The surface this antibody Fv covers is formed mainly by two helical stretches and an adjoining loop of the target, an HTH-type FeoC domain-containing transcriptional regulator from Turicimonas.

Target sequence: MTLSELKILVQERGQISLKELSLHFGSDESAIEAMMDRWIQKGLVKKVEPTKAQCSGCAFCGDDARFHYEWIGPRVVKFVNK

Starting binder: VH: QVQLQESGPGLVAPSQSLSITCTVSGFTYTVDPDNWVRQPPGKGLEWLGMINYFGNTFYNSALKSRLSISKDNSKSQVFLKMNSLHTDDTARYYCARLYSGPLAYWGQGTTLTVSS VL: DIVLTQSPASLSASVGETVTITCRASGNAENSVAWYQQKQGKSPQLLVYYAKQLADGVPSRFSGSGSGTQYSLKINSLQPDDFGSYYCQHRGPRTFTFGGGTKLEIK

The predicted pose of the binder on its target:
């Protein structure tokens, strides 16, 4: 797991829970939190407090919901097919 | 709606290799990991391994020396290879996709029989 | 590695009864426990995730509970369609483990 892989995954998902990141990379949540601080400091990622309404469709958002991360960096301009 | 479809050889001799393909449709840009699970006849479920979005693989430690999981994102395919087959490897083999943690999407499975 | 011990291994009950299946983890599973139903000849289907969350389309007579090392699946008011096998499953960062299963037979 690298800082770049974390960034890419958050960017591709738009939002993703801390628990889901831990499972995806096989890494402890504390290690992921520490690495995500760099992307938060750079203004590319936002850490969001859990609520049930904001976690709709997220399997980790039940009674034991944890913070999730949102991509707030520049949008990638995609090449549009004709 | 996500669909997973396994395809494999059906019958293989001992000591040979198994190759099974899982073809995924209905999701074109999911980042969720794909898993392989098997079930011997009349027995329980056994996790074999998974492959994440970046191509990193994780294996059941008891089987790791014989397993290889790979993927081709351009074809929406995930591959399982198992070497040095034994009759104990006779089972139904499933691919399954995680969705937000649990195995939410399962293929119908393909049966492998290992017999002389 | 977390080992899941599922009990009972088999269970017979009548339509309308309430049954409980248990899953004991060898260490704290942190509510990362799912339950699957497998009907004869079919693929497993997700019932419950994160110990307590009901999957979409699952009848409310199914419920999950527990925390730490003890988890349960409860089926209220058994229906004929509920017979089959049930599996608990835990996933941590480096672990992926199924329980041994419970075969539910309707009398």
């Amino acid at each position: 797991m690298t800082l770049s892989e974390l960034k890419i995954l958050v960017q591709e998902r738009g939002q993703i829970s801390l628990k889901e990141l831990s499972l995806h990379f096989g890494s402890d949540e504390s290690a992921i939190e520490a690495m995500m601080d760099r992307w938060i400091q750079k203004g590319l990622v936002k850490k969001v407090e859990p609520t049930k309404a904001q976690c709709s469709g997220c399997a980790f958002c039940g009674d034991d919901a944890r913070f999730h991360y949102e991509w707030i960096g520049p949008r990638v301009v995609k090449f549009v097919n004709k | 709606q996500v669909q997973l479809q396994e395809s494999g050889p059906g019958l293989v001799a001992p000591s040979q290799s198994l190759s099974i393909t899982c073809t995924v449709s209905g999701f074109t840009y999911t980042v969720d990991p794909d898993n392989w699970v098997r079930q011997p006849p009349g027995k329980g479920l056994e996790w074999l391994g998974m492959i994440n979005y970046f191509g990193n693989t994780f294996y059941n430690s008891a089987l790791k020396s014989r397993l290889s999981i790979s993927k081709d994102n351009s074809k929406s395919q995930v591959f399982l290879k198992m070497n040095s087959l034994h009759t104990d490897d006779t089972a139904r083999y499933y691919c399954a996709r995680l969705y937000s943690g649990p195995l939410a999407y399962w293929g119908q499975g393909t049966t492998l029989t290992v017999s002389s | 590695d977390i080992v899941l011990t599922q009990s009972p291994a088999s269970l017979s009950a009548s339509v309308g009864e309430t049954v409980t299946i248990t899953c004991r983890a060898s260490g704290n599973a942190e509510n990362s426990v799912a339950w699957y139903q497998q009907k004869q000849g079919k693929s497993p289907q997700l019932l419950v995730y994160y110990a307590k969350q009901l999957a979409d389309g699952v009848p409310s007579r199914f419920s999950g509970s527990g925390s730490g090392t003890q988890y349960s699946l409860k089926i209220n008011s058994l229906q004929p369609d509920d017979f089959g096998s049930y599996y608990c499953q835990h996933r941590g960062p480096r672990t992926f483990t199924f329980g041994g299963g419970t075969k539910l037979e309707i009398k």

The first stretch presents Glu5, Ile8, Leu9, Glu12 and Arg13. The second runs from Lys19 to Phe25 and leads into the loop of Gly26, Ser27 and Asp28. Binder residues are marked heavy or light and numbered sequentially along each chain; unmarked residues are the target's.

All structures and binding outcomes here are computed, not measured, and reflect how a structure prediction model judges the interface. Each mutant is built on and compared with the baseline, the best design so far.

## Mutant 1

What do heavy Y29H and light R91M do to the starting design?

Result: The mutant is far more likely to bind, by the model, and becomes the baseline. Heavy His29 grazes Glu12, where tyrosine had no steady contact. Light Met91 gives up arginine's hydrogen bond to the Leu23 backbone but still packs there, and an uncharged side chain may suit that leucine better. Heavy Tyr99 also gains contact with Arg13. Neither substitution can be credited alone.

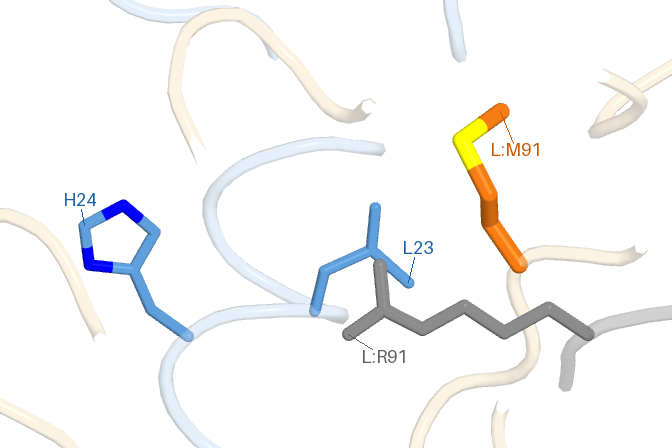
Light R91M beside Leu23 and His24, with the old side chain gray, the new one orange and target residues blue. Here and below, any dashes link polar atoms that lie close in one sampled model; some don't hold up in repeat predictions, and the text doesn't count them.

## Mutant 2

How do heavy S100G and light S32R fare?

Result: Binding is about as likely as before, by the model, so the baseline stays. Heavy position 100 hydrogen-bonds to Glu20 through its backbone, which glycine preserves. Light Arg32 trades serine's hydrogen bond to Lys19 for a salt bridge with Glu29, but nearby Lys19 is also positive, perhaps cancelling the benefit.

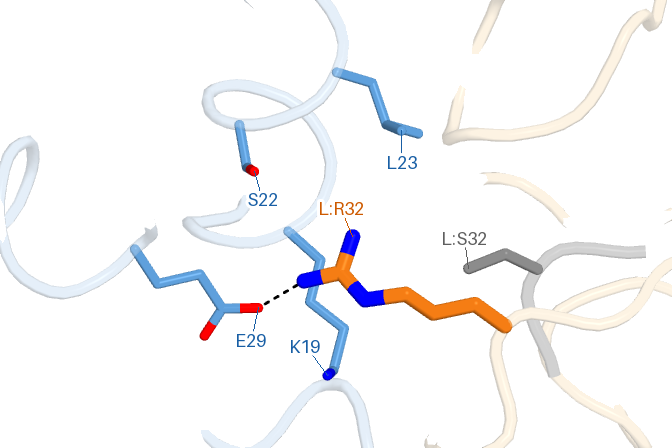
Light S32R with Lys19, Leu23 and Glu29.

## Mutant 3

What follows from heavy P33L with light G92S?

Result: The model finds binding far less likely and cannot place the binder confidently. In the baseline, heavy Pro33 packs against His24 and light Gly92 skims Leu23. Both replacements add bulk and may reshape their loops.

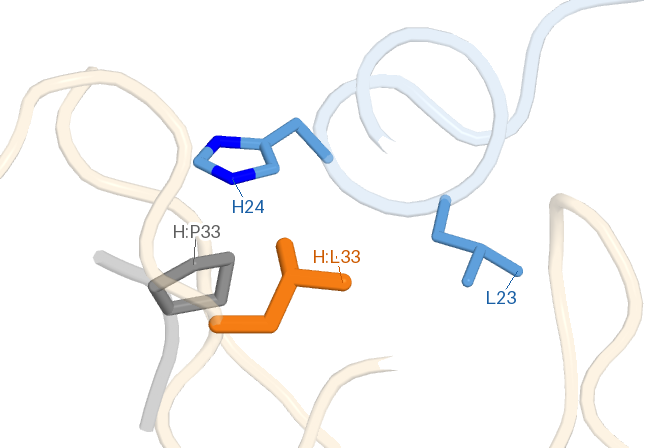
Heavy P33L laid onto the baseline pose near Leu23 and His24.

## Mutant 4

What happens with heavy Y53R and F54L?

Result: This pair is much less likely to bind, by the model, and yields no reliable pose. Heavy Tyr53 has no steady contact, whereas heavy Phe54 lies against Glu5, Ile8, Leu9 and Phe25. Leucine may cover this largely hydrophobic patch less well than a flat ring.

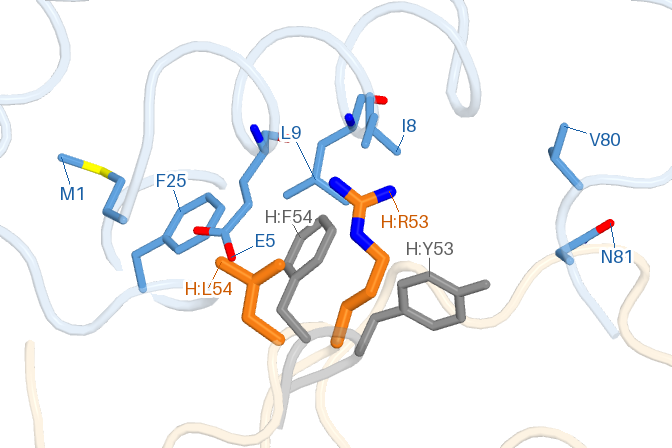
Heavy F54L and Y53R overlaid on the baseline pose, with Glu5, Ile8, Leu9 and Phe25.

## Mutant 5

And heavy F54Y with G101S?

Result: Predicted binding becomes far less likely, with no dependable pose. Tyrosine keeps the ring of heavy Phe54 but brings a hydroxyl to a greasy patch. Serine adds a side chain where heavy Gly101 brushes Glu20 and Leu23. Either could be responsible.

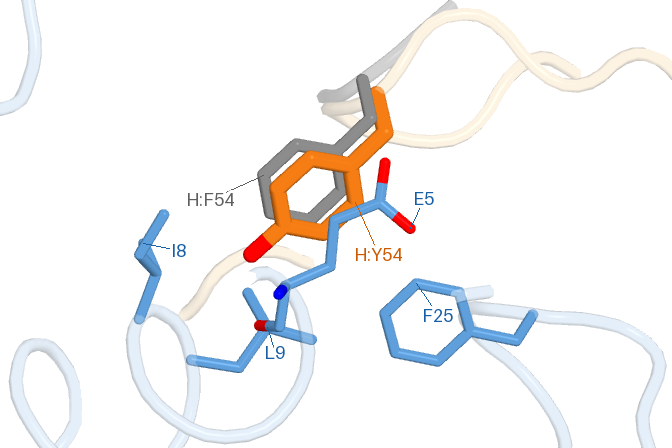
Heavy F54Y placed on the baseline pose by Glu5, Ile8, Leu9 and Phe25.

## Mutant 6

What is the effect of heavy T28S and light P93D?

Result: By the model, the mutant is far less likely to bind, and its placement is uncertain. Heavy Thr28 makes no lasting contact, but light Pro93 packs against Gly26 and shares a backbone hydrogen bond with it. Aspartate there may be repelled by Asp28.

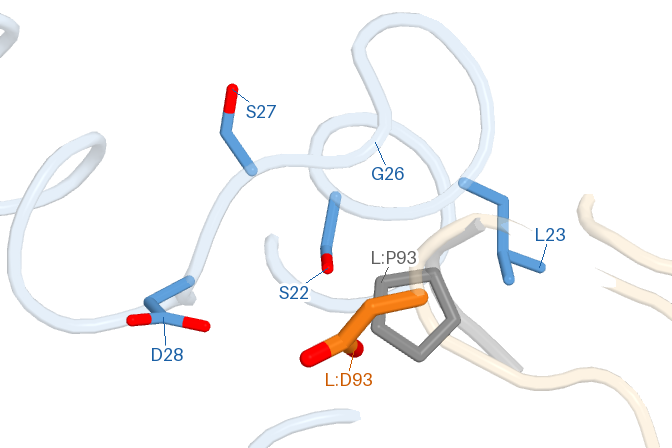
Light P93D superimposed on the baseline pose near Gly26, Ser27 and Asp28.

## Mutant 7

How does the model judge heavy T28L with M50W?

Result: It considers binding much less likely and settles on no convincing pose. Heavy Met50 only just reaches Leu23 and His24, and a large, rigid tryptophan may crowd them. Heavy Thr28 has no steady contact to lose.

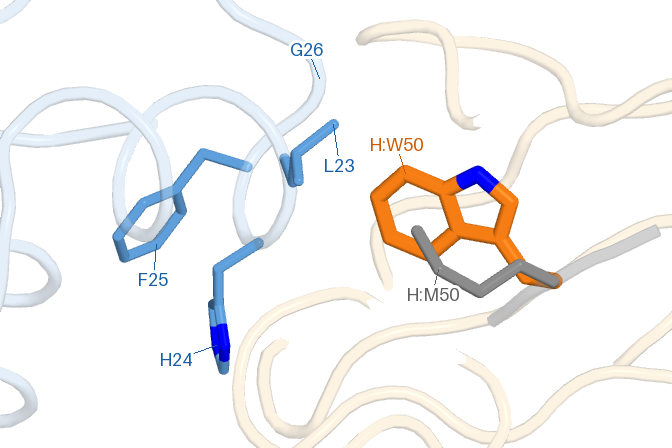
Heavy M50W with Leu23, His24, Phe25 and Gly26.

## Mutant 8

What comes of heavy L98V and light P93L?

Result: The modelled chance of binding falls steeply, and the pose is unresolved. Valine shortens heavy Leu98, which lightly touches Glu20, Leu23 and His24. Branched leucine may fit poorly where light Pro93 meets Gly26.

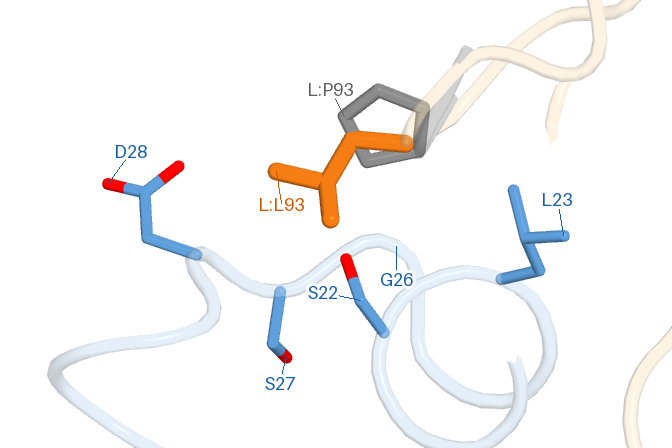
Light P93L laid onto the baseline pose beside Gly26, Ser27 and Asp28.

## Mutant 9

What if heavy V31F accompanies heavy S100G?

Result: The combination is far less likely to bind, by the model. Heavy Phe31 keeps valine's contacts with Leu9 and Glu12 and adds Ile8, but the pose shifts. Heavy Gly100 retains the bond to Glu20 and appears tolerated in mutant 2, so the bulky ring is the likelier cause.

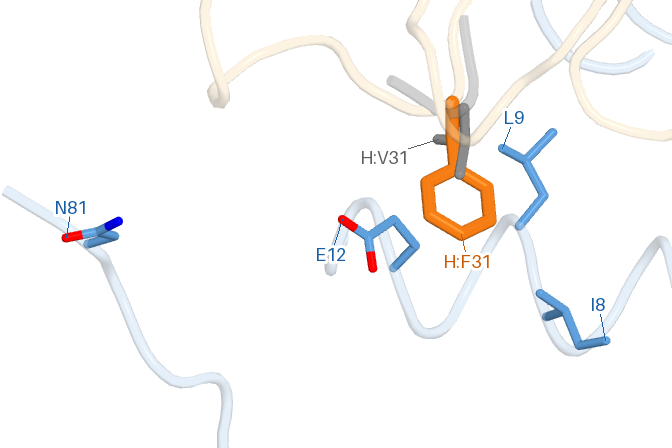
Heavy V31F with Ile8, Leu9 and Glu12.

## Mutant 10

How do heavy N52F and G101F compare with the baseline?

Result: They leave the binder much less likely to bind, by the model, and without a trustworthy pose. Phenylalanine cannot make the hydrogen bond from heavy Asn52 to the His24 backbone. A ring replacing heavy Gly101 may also crowd Glu20 and Leu23.

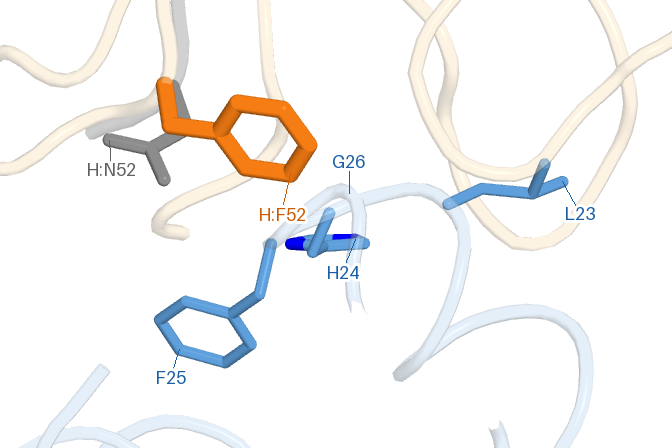
Heavy N52F overlaid on the baseline pose near Leu23, His24 and Phe25.

## Mutant 11

What about heavy F54M with S100N?

Result: Binding is predicted to be far less likely, and no clear pose emerges. Methionine is hydrophobic but lacks the flat face heavy Phe54 offers Ile8, Leu9 and Phe25. Asparagine could in principle keep heavy Ser100's backbone bond, making it the weaker suspect.

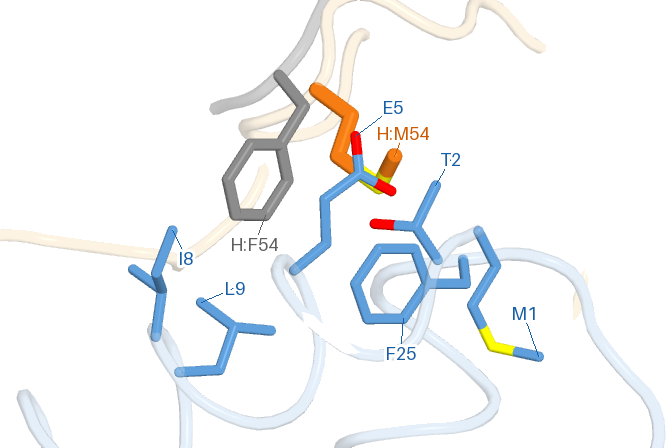
Heavy F54M placed on the baseline pose by Glu5, Ile8, Leu9 and Phe25.

## Mutant 12

Where do heavy D32P and Y53F lead?

Result: The model rates this mutant far less likely to bind and leaves its position in doubt. Losing heavy Asp32 removes a like charge near Glu20, but also the salt bridge with Arg13, and proline constrains the backbone. The change at heavy Tyr53, which lacks steady contacts, looks milder.

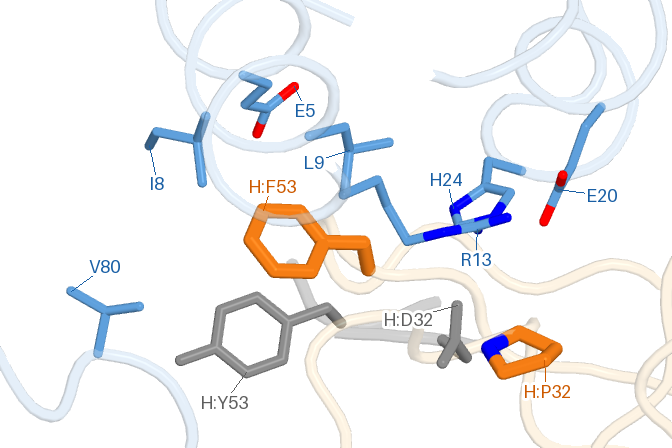
Heavy D32P and Y53F superimposed on the baseline pose, with Arg13, Glu20 and His24.

## Mutant 13

What do heavy Y53D and F54I bring?

Result: Binding is much less likely, by the model, with no firm pose. Isoleucine may not reproduce heavy Phe54's packing, and aspartate puts a negative charge on a loop that faces Glu5.

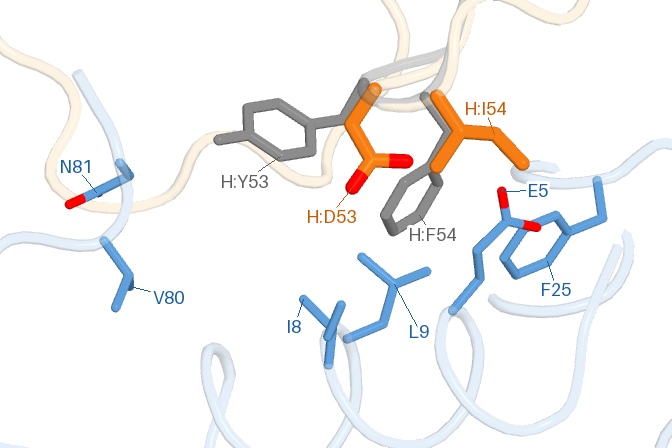
Heavy F54I and Y53D laid onto the baseline pose near Glu5, Ile8, Leu9 and Phe25.

## Mutant 14

How does heavy L98N fare alongside G101H?

Result: The predicted likelihood of binding drops sharply, and the binder has no reliable placement. Heavy Leu98 and Gly101 both skim Glu20 and Leu23. Asparagine removes hydrophobic surface there, while histidine adds bulk where room may be scarce.

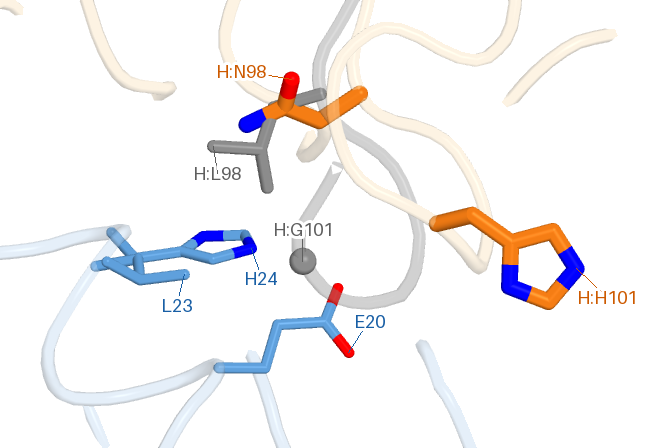
Heavy L98N and G101H overlaid on the baseline pose by Glu20, Leu23 and His24.

## Mutant 15

What happens with heavy T30R and light P93M?

Result: The mutant is more likely to bind, by the model, and becomes the baseline. Light Met93 loses proline's backbone bond but packs along Gly26, Ser27 and Asp28. Being uncharged and unbranched, it may follow this loop better than aspartate or leucine. Heavy position 30 moves from grazing Lys82 to grazing Glu12, which suits arginine's charge. Heavy His29 gains packing against Arg13, while light Met91 loses its packing against Leu23. Either substitution may drive the gain.

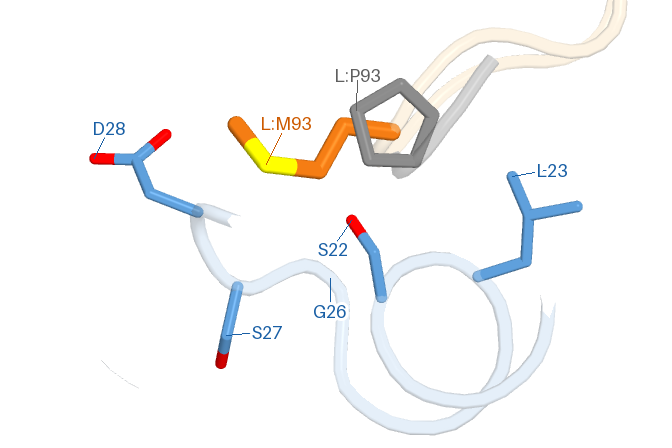
Light P93M with Gly26, Ser27 and Asp28.

## Mutant 16

What follows from heavy N56H and light K52R?

Result: The model judges binding more likely, and both substitutions join the baseline. Heavy Asn56 only brushes Glu5 and Phe25, whereas histidine packs against both and hydrogen-bonds to Glu5. Light position 52 merely swaps a faint contact with Asp63 for one with Gly57. The polar ring is the more plausible contributor, though it is not tested alone.

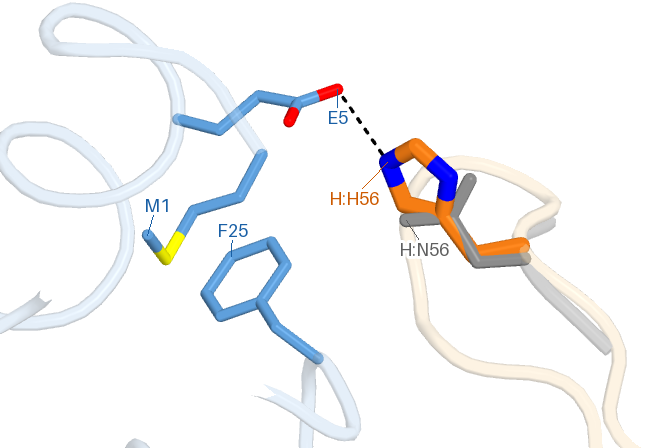
Heavy N56H with Met1, Glu5 and Phe25.

## Mutant 17

What is the effect of heavy G26F with F54W?

Result: This mutant is less likely to bind, by the model. Heavy Trp54 still packs against Glu5, Ile8, Leu9 and Phe25, and heavy Phe26 just reaches Lys82, where glycine had no steady contact. These contacts do not explain the decline.

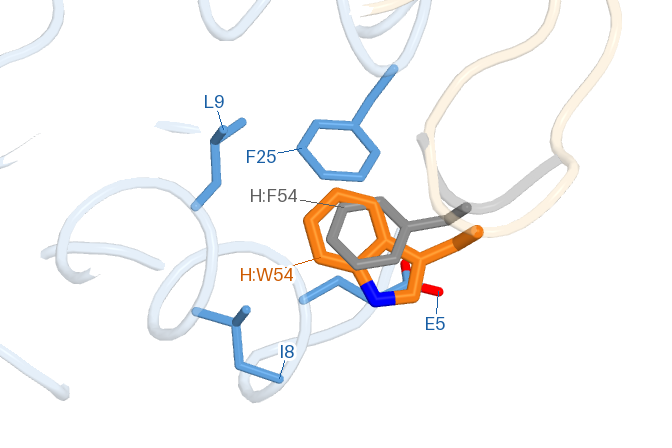
Heavy F54W with Glu5, Ile8, Leu9 and Phe25.

## Mutant 18

How do heavy F27V and G101R fare?

Result: By the model, binding is far less likely. Heavy position 27 has no steady contact either way, but heavy Arg101 brings a positive charge near Arg13. Heavy Tyr99 loses its packing against Arg13, heavy Met50 its packing against His24, and heavy Ser100 its bond to Glu20. Gains elsewhere, including a salt bridge from light Glu30 to Lys19, apparently do not compensate.

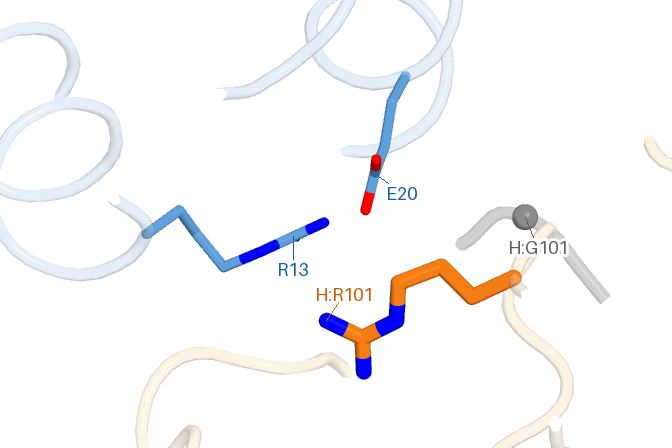
Heavy G101R near Arg13 and Glu20, with the baseline binder laid onto the new pose.

## What the target wants

The best design is mutant 16, carrying heavy Y29H, T30R and N56H with light K52R, R91M and P93M. By the model, it is far more likely to bind than the starting design, and its interface is confidently predicted.

Final binder: VH: QVQLQESGPGLVAPSQSLSITCTVSGFTHRVDPDNWVRQPPGKGLEWLGMINYFGHTFYNSALKSRLSISKDNSKSQVFLKMNSLHTDDTARYYCARLYSGPLAYWGQGTTLTVSS VL: DIVLTQSPASLSASVGETVTITCRASGNAENSVAWYQQKQGKSPQLLVYYARQLADGVPSRFSGSGSGTQYSLKINSLQPDDFGSYYCQHMGMRTFTFGGGTKLEIK

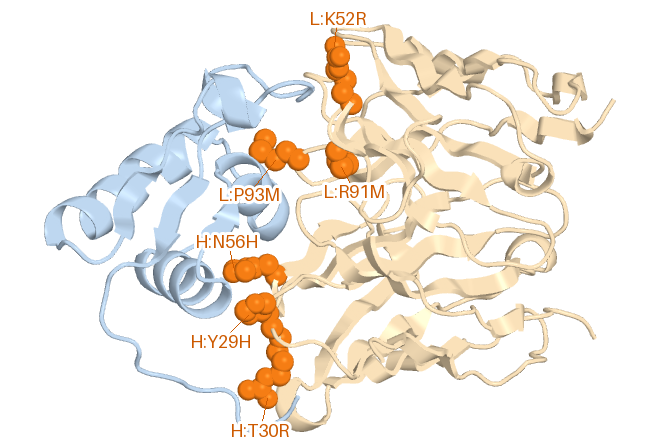
The final complex, with the target pale blue, the binder pale orange and side chains that differ from the start as orange spheres.

Because substitutions come in pairs, preferences at single positions are inferences. Against Glu5, Ile8, Leu9 and Phe25, the predictions favor phenylalanine at heavy 54, supported by a hydrogen-bonding ring at heavy 56 and by heavy Phe58. Around Arg13, they favor acidic heavy Asp32, compact heavy Val31, and the rings of heavy His29 and Tyr99.

On the second helix, they favor keeping heavy Pro33 and Met50 against His24, heavy Asn52 bonded to its backbone, and hydrophobic heavy Leu98 and light Phe96 against Leu23. Glu20 takes a backbone bond from heavy 100, whether serine or glycine. The Gly26 to Asp28 loop suits a flexible, uncharged side chain at light 93, beside light Arg94's hydrogen bond to Gly26.

The predictions argue against replacing heavy Phe54 or Gly101, adding bulk at heavy 31, 33 or 50, and placing aspartate or leucine at light 93.